Student: The target is a DUF4325 domain-containing protein from Brachyspira.

Target sequence: MKLVKKYIVLYKDFSPSPFGRYRTDSDVSGEVFREDCLIPSLNKYDKITINLDKLDGIGPSFWDEAFAGLIIHKNYTLDEINKKIQFECSDDKFLIKYIKSFMEKASNLVKK

Starting binder: VFDFEEFLLSIDNLSKEELKELFFELQDRYLNFDNRFYYLRDSDDDDADEYERIAERFDFAFARIQRRIKRLR

A model of the two together, with the target as the first chain:
Amino acid sequence: MKLVKKYIVLYKDFSPSPFGRYRTDSDVSGEVFREDCLIPSLNKYDKITINLDKLDGIGPSFWDEAFAGLIIHKNYTLDEINKKIQFECSDDKFLIKYIKSFMEKASNLVKK
Amino acid sequence: VFDFEEFLLSIDNLSKEELKELFFELQDRYLNFDNRFYYLRDSDDDDADEYERIAERFDFAFARIQRRIKRLR
Repeated sequence: MKLVKKYIVLYKDFSPSPFGRYRTDSDVSGEVFREDCLIPSLNKYDKITINLDKLDGIGPSFWDEAFAGLIIHKNYTLDEINKKIQFECSDDKFLIKYIKSFMEKASNLVKK
Repeated sequence: VFDFEEFLLSIDNLSKEELKELFFELQDRYLNFDNRFYYLRDSDDDDADEYERIAERFDFAFARIQRRIKRLR
């Protein structure tokens, strides 16, 4: 039985400075976030809101592995992700578009 | 040939709007690199190390642009 909603503040609940792609890169990498935080939450809750405030200097390797990795490695579809995950970022509206563009490109790649 | 050093030197002179445009241009370059070379991530140590070195340069460039945008009003 799933719970209804979860709210994740990435800066506070995971890391103020996420970095890297794989577990071997860092303990706060995209793989770590995807496998240890994001997937368990997606299994337990119907809807997840991820707040991205205060993050600084986060590279594409983290975002690509954490979120596009759901599509490439974990068999999620973009439609499922859009239903289950909502992003918030008050200071950097381009960050949300940027993260979503990784997932959109991954979705197009796997549909072939 | 993309020159990360020249690129990083140029961002200090860009406006906030120019930085936002550059941010997405750099994303396109990163995704083209990753799409062509993602298989090297699982190859032998030398090829995987080369991929990681290039990926880290992209990570640094994005971080610098994002910090610059946040400082500008």

All structures and outcomes here are computed predictions, not measurements. What does D59→H/F62→L do to the binder?

Tutor: Predicted binding is essentially unchanged. Neither design settles into a reliable position on the target, so there are no contacts to compare. The starting design remains the incumbent.

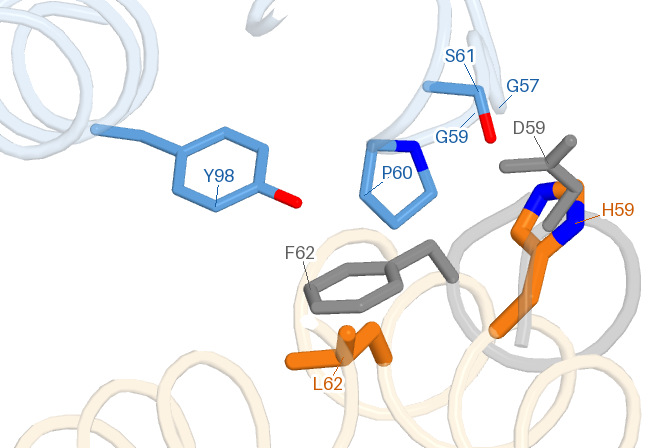
D59→H/F62→L near target G59, P60 and S61, with old side chains gray, new ones orange and target residues blue. Only one of the repeated predictions is pictured each time, with dashes for its possible hydrogen bonds; a bond that most other predictions lack is treated as absent in the text.

Student: How about Y30→M/D59→Y/A63→H?

Tutor: That variant ranks lower and is dropped. It trades an aromatic ring for a flexible chain on helix 2 and adds bulk to helix 3, but with the docking still uncertain, contacts cannot explain the decline.

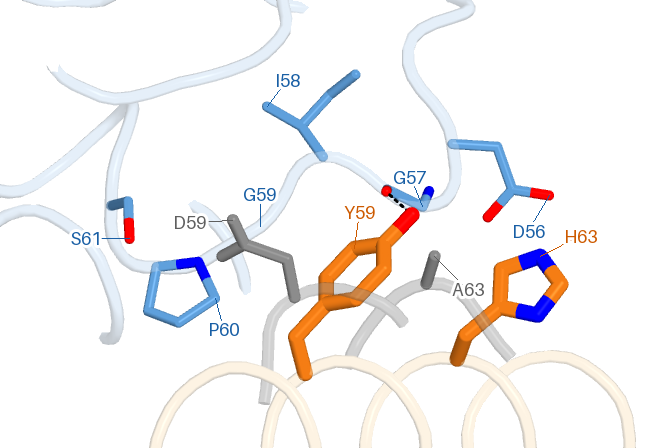
D59→Y/A63→H beside the target stretch from D56 to S61.

Student: And K20→R/N35→D/A48→H?

Tutor: This is expected to enhance affinity, and a defined binding mode emerges. On helix 2, the binder's D35 forms a salt bridge with target K105, while R20 grazes target D92 and F94. On helix 3, H48 offers a ring that rests against target Y22, where alanine had only a methyl group. The charge pair and ring packing may both help, though their shares cannot be separated. This variant becomes the incumbent.

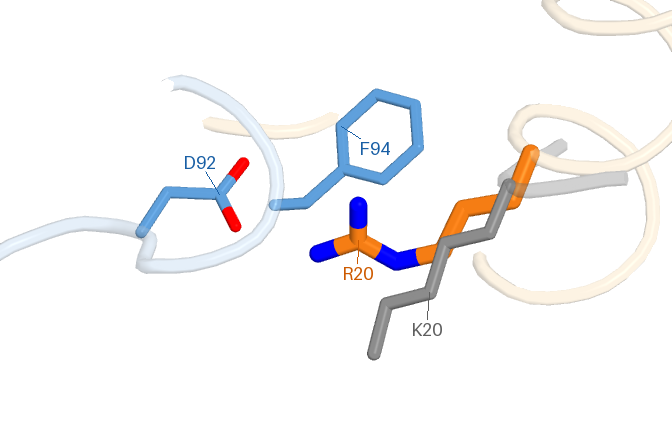
K20→R with target D92 and F94.

Student: What happens with H48→I/D59→Q/Q66→F?

Tutor: Computed binding goes down sharply, and the defined arrangement dissolves. In the incumbent, H48 lies against target Y22, D59 hydrogen bonds to both the backbone and side chain of target S61, and Q66 packs against target G57 while bonding to the I58 backbone. Exposed backbone suits polar partners, and phenylalanine cannot supply glutamine's hydrogen bond. Any of the three changes could be responsible, and none is kept.

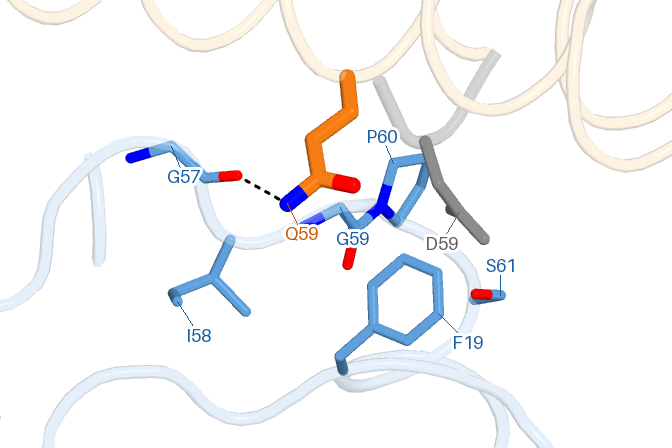
D59→Q near target F19, G59, P60 and S61.

Student: What about E52→V/E56→K?

Tutor: The variant is expected to be a much stronger binder. The binder's E52 touched target Y22 but placed a negative charge near target D25. Valine keeps the packing without the repulsion. Meanwhile, E56 only brushed target F19, whereas K56 lays its chain against F19 and forms a salt bridge with D25. A better charge match on helix 3 probably outweighs the loss of a salt bridge between binder R41 and target E65. Both changes carry forward.

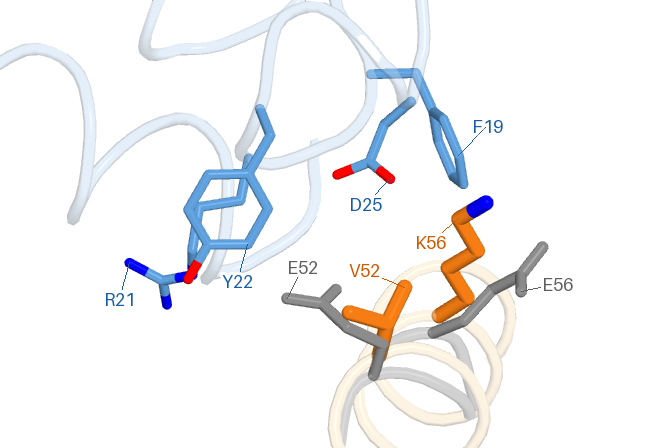
E52→V/E56→K with target F19, Y22 and D25.

Student: How does D59→S/A63→S/R67→M fare?

Tutor: It ranks far lower, with no dependable docking, so the incumbent stays. The binder's A63 only skimmed target G57, but the other two residues did more. D59 bonded to target S61 and packed against F19 and G59, while R67 held target D56 through a salt bridge and a backbone hydrogen bond. Serine is shorter than aspartate and methionine is uncharged, so two polar anchors are probably lost together.

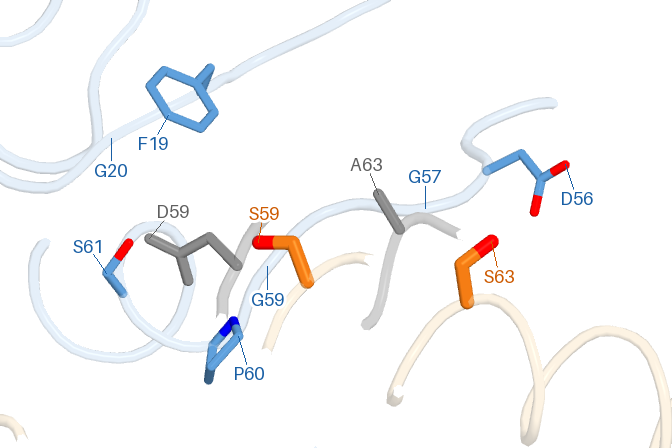
D59→S/A63→S near target G57, G59 and S61.

Student: And F60→M/R67→K?

Tutor: These changes are predicted to weaken binding greatly, and the binder's placement becomes uncertain. Its F60 packed against target F19, a ring pairing that methionine cannot reproduce. Lysine keeps the charge of R67 but lacks the broad guanidinium group that can engage both the side chain and backbone of target D56. Either loss might matter, and both changes are discarded.

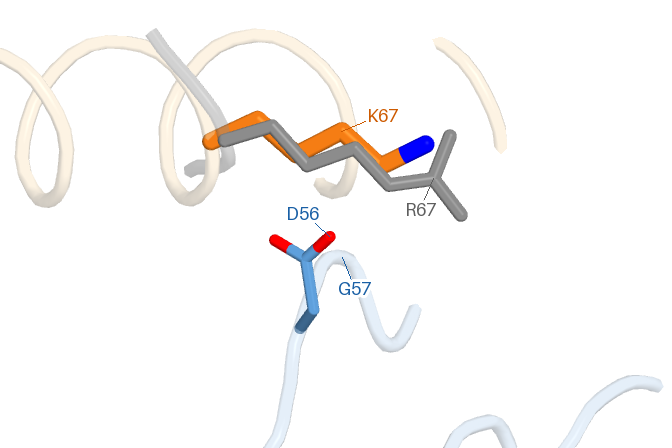
R67→K beside target D56 and G57.

Student: What comes of F23→Y/Q27→N/D59→A?

Tutor: Expected affinity falls steeply, again without a trustworthy pose. The binder's F23 sat against target F94 and Y98, and Q27 hydrogen bonded to Y98. Tyrosine brings a hydroxyl to that aromatic patch, asparagine shortens the reach, and alanine cannot make the bonds of D59 to target S61. Every replacement of D59 since a pose emerged has accompanied a collapse, which is suggestive, although none came alone. The incumbent stands.

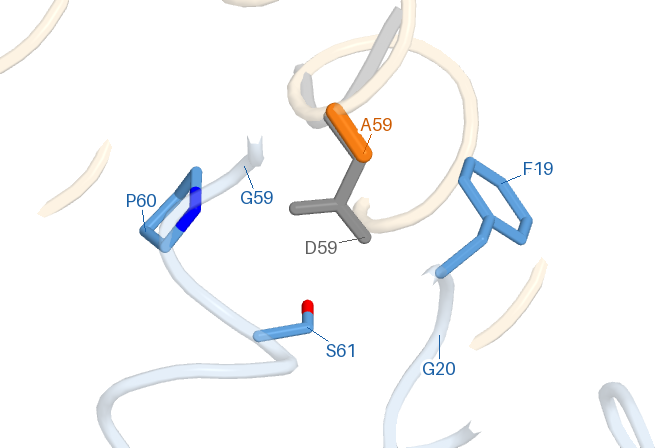
D59→A near target G59, P60 and S61, with the variant laid onto the earlier design's pose.

Student: What does K16→Y/N32→D do?

Tutor: Computed binding goes up, and this becomes the incumbent. Neither helix 2 position touches the target consistently, before or after, so the contacts do not explain the gain.

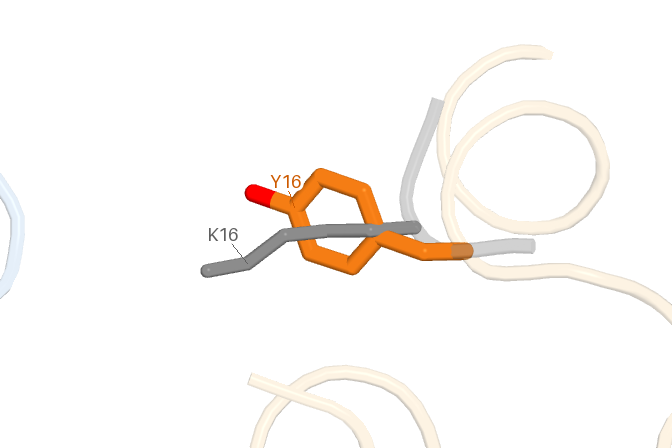
K16→Y, with no target residue close enough to be drawn.

Student: How about I11→V/R41→D/F62→M?

Tutor: This variant is expected to be a much weaker binder and is set aside. Binder position 11 stays clear of the target, and M62 retains phenylalanine's contact with target P60 while adding Y98. R41, though close to the positive target R21, formed a salt bridge with target D64, and aspartate makes no lasting contact. The binder also shifts: V52 leaves target Y22, and Q27 swaps its hydrogen bond from target Y98 to S101. The charge reversal is a plausible cause, but it is not isolated.

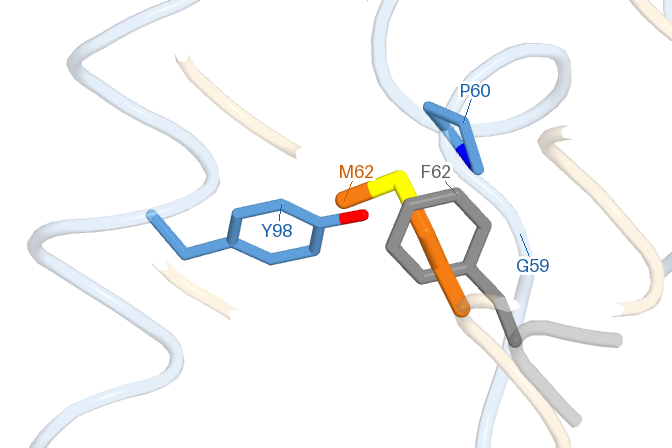
F62→M with target G59, P60 and Y98.

Student: And E6→G/F7→L/F62→M?

Tutor: That combination is predicted to strengthen binding, and all three changes are kept. The two helix 1 positions have no stable target contact either way, and M62 packs against target P60 as phenylalanine did. Elsewhere, binder Y30 gains a hydrogen bond to target S61, and A63 gains contact with target I58, perhaps reflecting a closer fit. Methionine is evidently acceptable here, which points away from it as the cause of the previous drop.

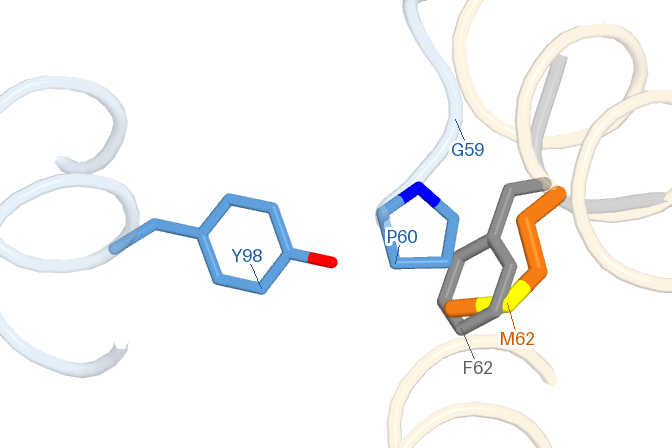
F62→M beside target G59, P60 and Y98.

Student: What about Y38→D/K56→E/R73→K?

Tutor: It is expected to reduce affinity substantially. At binder position 56, glutamate still touches target F19, but the salt bridge with target D25 turns into a like-charge encounter. D38 loses tyrosine's faint contact with target I72, and terminal K73 only brushes target D91, whose backbone arginine had bonded. The result fits the earlier inference that D25 favors a positive partner, though the other losses may contribute. The incumbent holds.

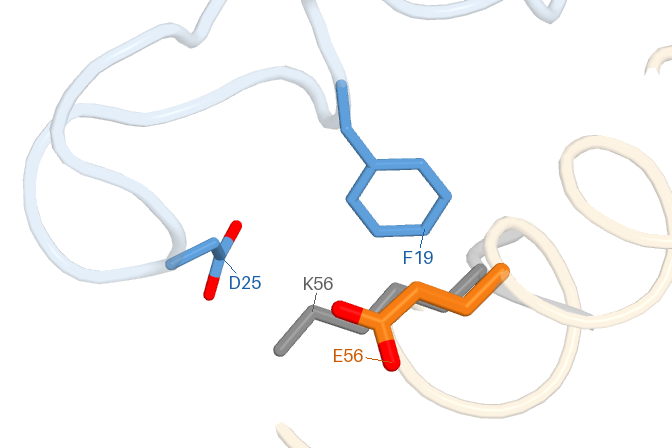
K56→E with target F19 and D25.

Student: How does Y51→V/A55→L/R67→Q turn out?

Tutor: It ranks well below the incumbent and is dropped. Binder V51 loses tyrosine's light touch on target R21 and Y22, and the larger L55 only grazes R21 and S61. Q67 still lies against target D56 but, being neutral, cannot keep the salt bridge. New contacts with target R21 appear elsewhere, while binder F24 and L31 lose target F94 and K105. The missing charge pair may be part of the cost.

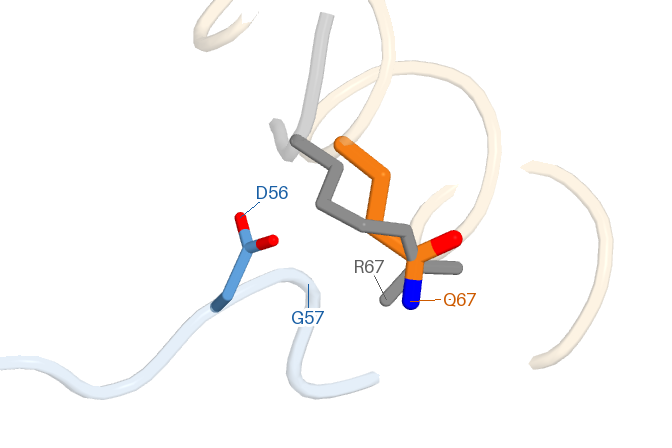
R67→Q with target D56 and G57.

Student: And R20→M/Q27→N/A63→S?

Tutor: Computed binding goes down, so the incumbent remains. Each new residue finds a partner: M20 packs against target F94, N27 bonds to target S101 instead of Y98, and S63 bonds to the target G57 backbone where alanine packed against G57 and I58. However, binder Y30, D35 and H48 lose their links to target S61, K105 and Y22. The new contacts seem to come at the expense of established ones.

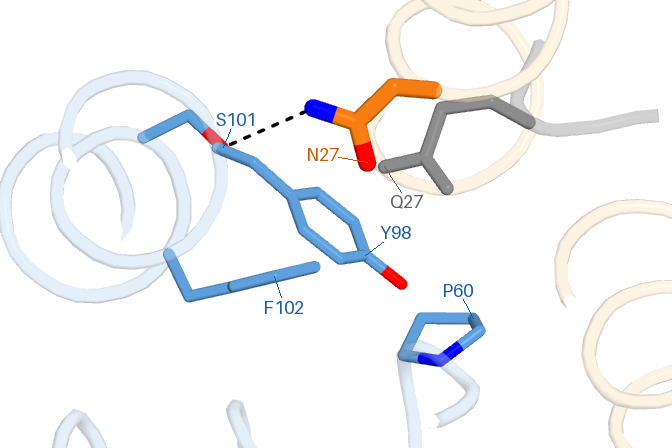
Q27→N near target Y98, S101 and F102.

Student: What follows from R41→E/Q66→T?

Tutor: The prediction is for much weaker binding, and neither change is kept. Binder E41 gives up the salt bridge with target D64 and merely brushes target H73. The shorter, branched T66 loses glutamine's bond to the target I58 backbone and only skims that loop. Binder Q27 and Y30 also switch hydrogen-bond partners, suggesting that the interface slips when these two long polar side chains go.

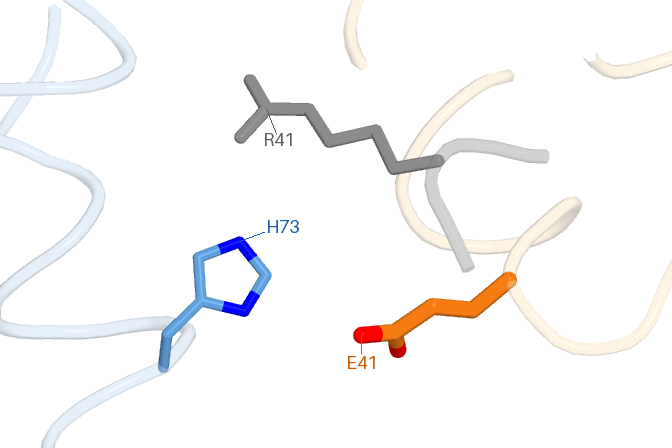
R41→E near target H73, with the old binder laid onto the new pose.

Student: What about L9→A/Q27→H?

Tutor: The variant ranks lower and is not adopted. Binder position 9 has no consistent target contact, while H27 preserves the hydrogen bond to target Y98 and adds packing against F102. Those contacts do not account for the decline. Trimming leucine could loosen the binder's own fold, but that is conjecture.

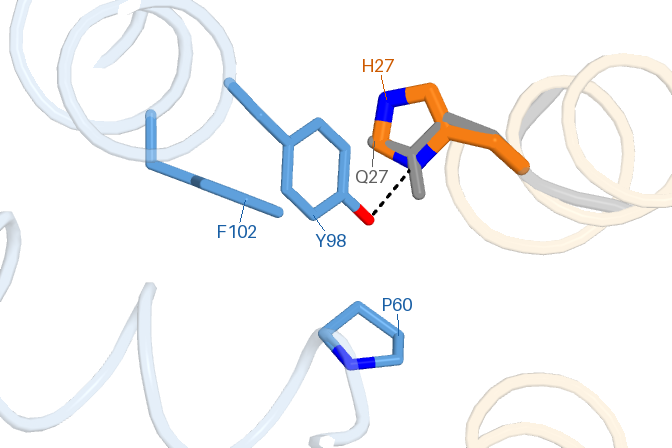
Q27→H with target P60, Y98 and F102.

Student: How does Y30→F/H48→L do?

Tutor: Predicted affinity drops markedly, leaving the incumbent in place. The binder's Y30 packed against target P60 and hydrogen bonded to R21 and S61. Phenylalanine keeps P60 and reaches D64 and F102, but has no hydroxyl for those bonds. L48 makes only glancing contact with target Y22, where the histidine ring packed, and binder R41 loses its bridge to target D64. The added packing apparently cannot compensate.

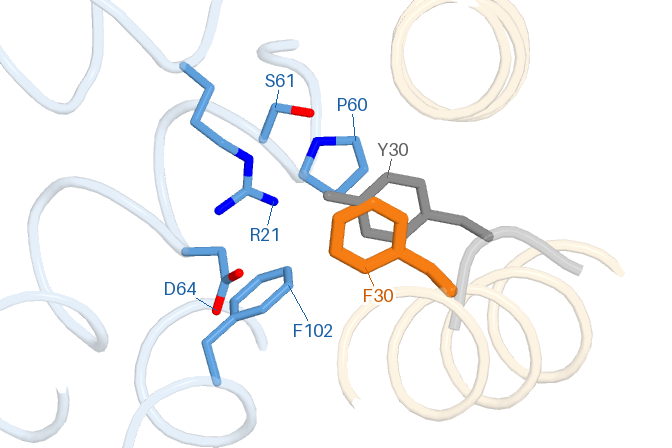
Y30→F among target R21, P60, S61, D64 and F102.

Student: And Y30→F/Y38→F/R41→K?

Tutor: This is expected to bind far more weakly. Binder F30 again touches target P60 and F102 without tyrosine's hydrogen bonds. F38 packs more fully against target I72, but K41 makes no lasting contact despite keeping the charge, so the bridge to target D64 is gone. Both variants with F30 lose that bridge as well as the hydroxyl, so the two effects cannot be untangled. These changes are dropped.

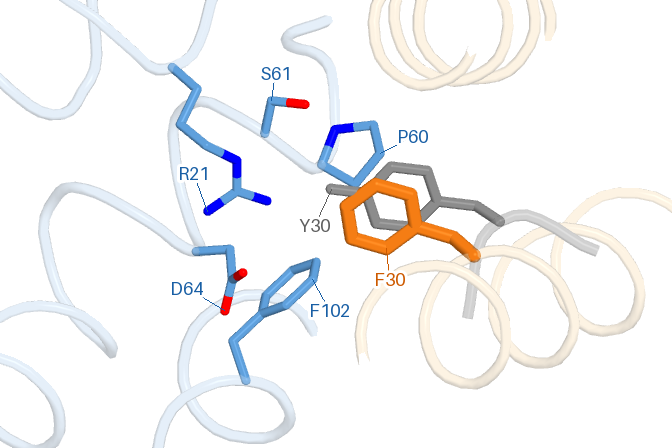
Y30→F near target R21, P60, S61 and F102.

Student: Which design is best overall, and what does this target want?

Tutor: The best carries E6→G/F7→L/K16→Y/K20→R/N32→D/N35→D/A48→H/E52→V/E56→K/F62→M. It ranks far above the start, with a confidently predicted interface.

Final binder: VFDFEGLLLSIDNLSYEELRELFFELQDRYLDFDDRFYYLRDSDDDDHDEYVRIAKRFDFAMARIQRRIKRLR

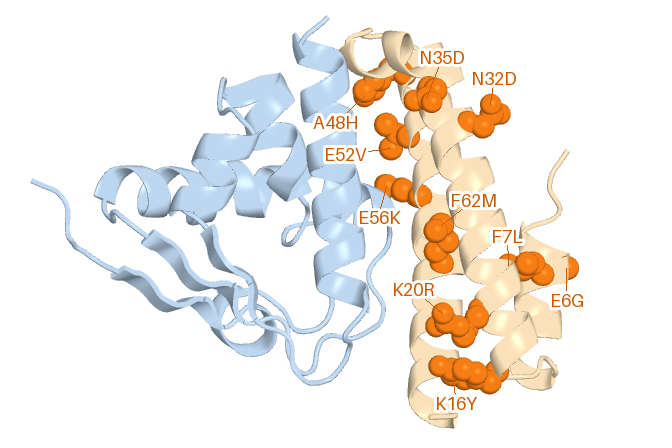
The final complex, with the target pale blue, the binder pale orange and side chains that differ from the start as orange spheres.

Tutor: The predictions favor an interface carried by binder helices 2 and 3, though changes always came in groups, so each preference is an inference.

On helix 2, they favor aromatic F23 and F24 against target Y98 and F94, the amide of Q27 bonding to Y98, and the hydroxyl of Y30 reaching target R21 and S61. Binder L31 and acidic D35 meet target K105, and arginine at 41 pairs with target D64.

On helix 3, they favor the H48 ring and nonpolar V52 against target Y22, and positive K56 beside target F19 and D25. The target loop from L55 to G59 and the helix start at P60 and S61 suit precise polar partners: binder D59 for S61, Q66 for the I58 backbone, R67 for D56 and K70 for the L55 backbone. Binder M62 and small A63 supply the packing there, and R73 bonds to the target D91 backbone.

The predictions disfavor acidic side chains facing target D25 or at binder position 41, lysine in place of R41 or R67, and trading the hydrogen bonds of binder Y30, D59 or Q66 for nonpolar packing.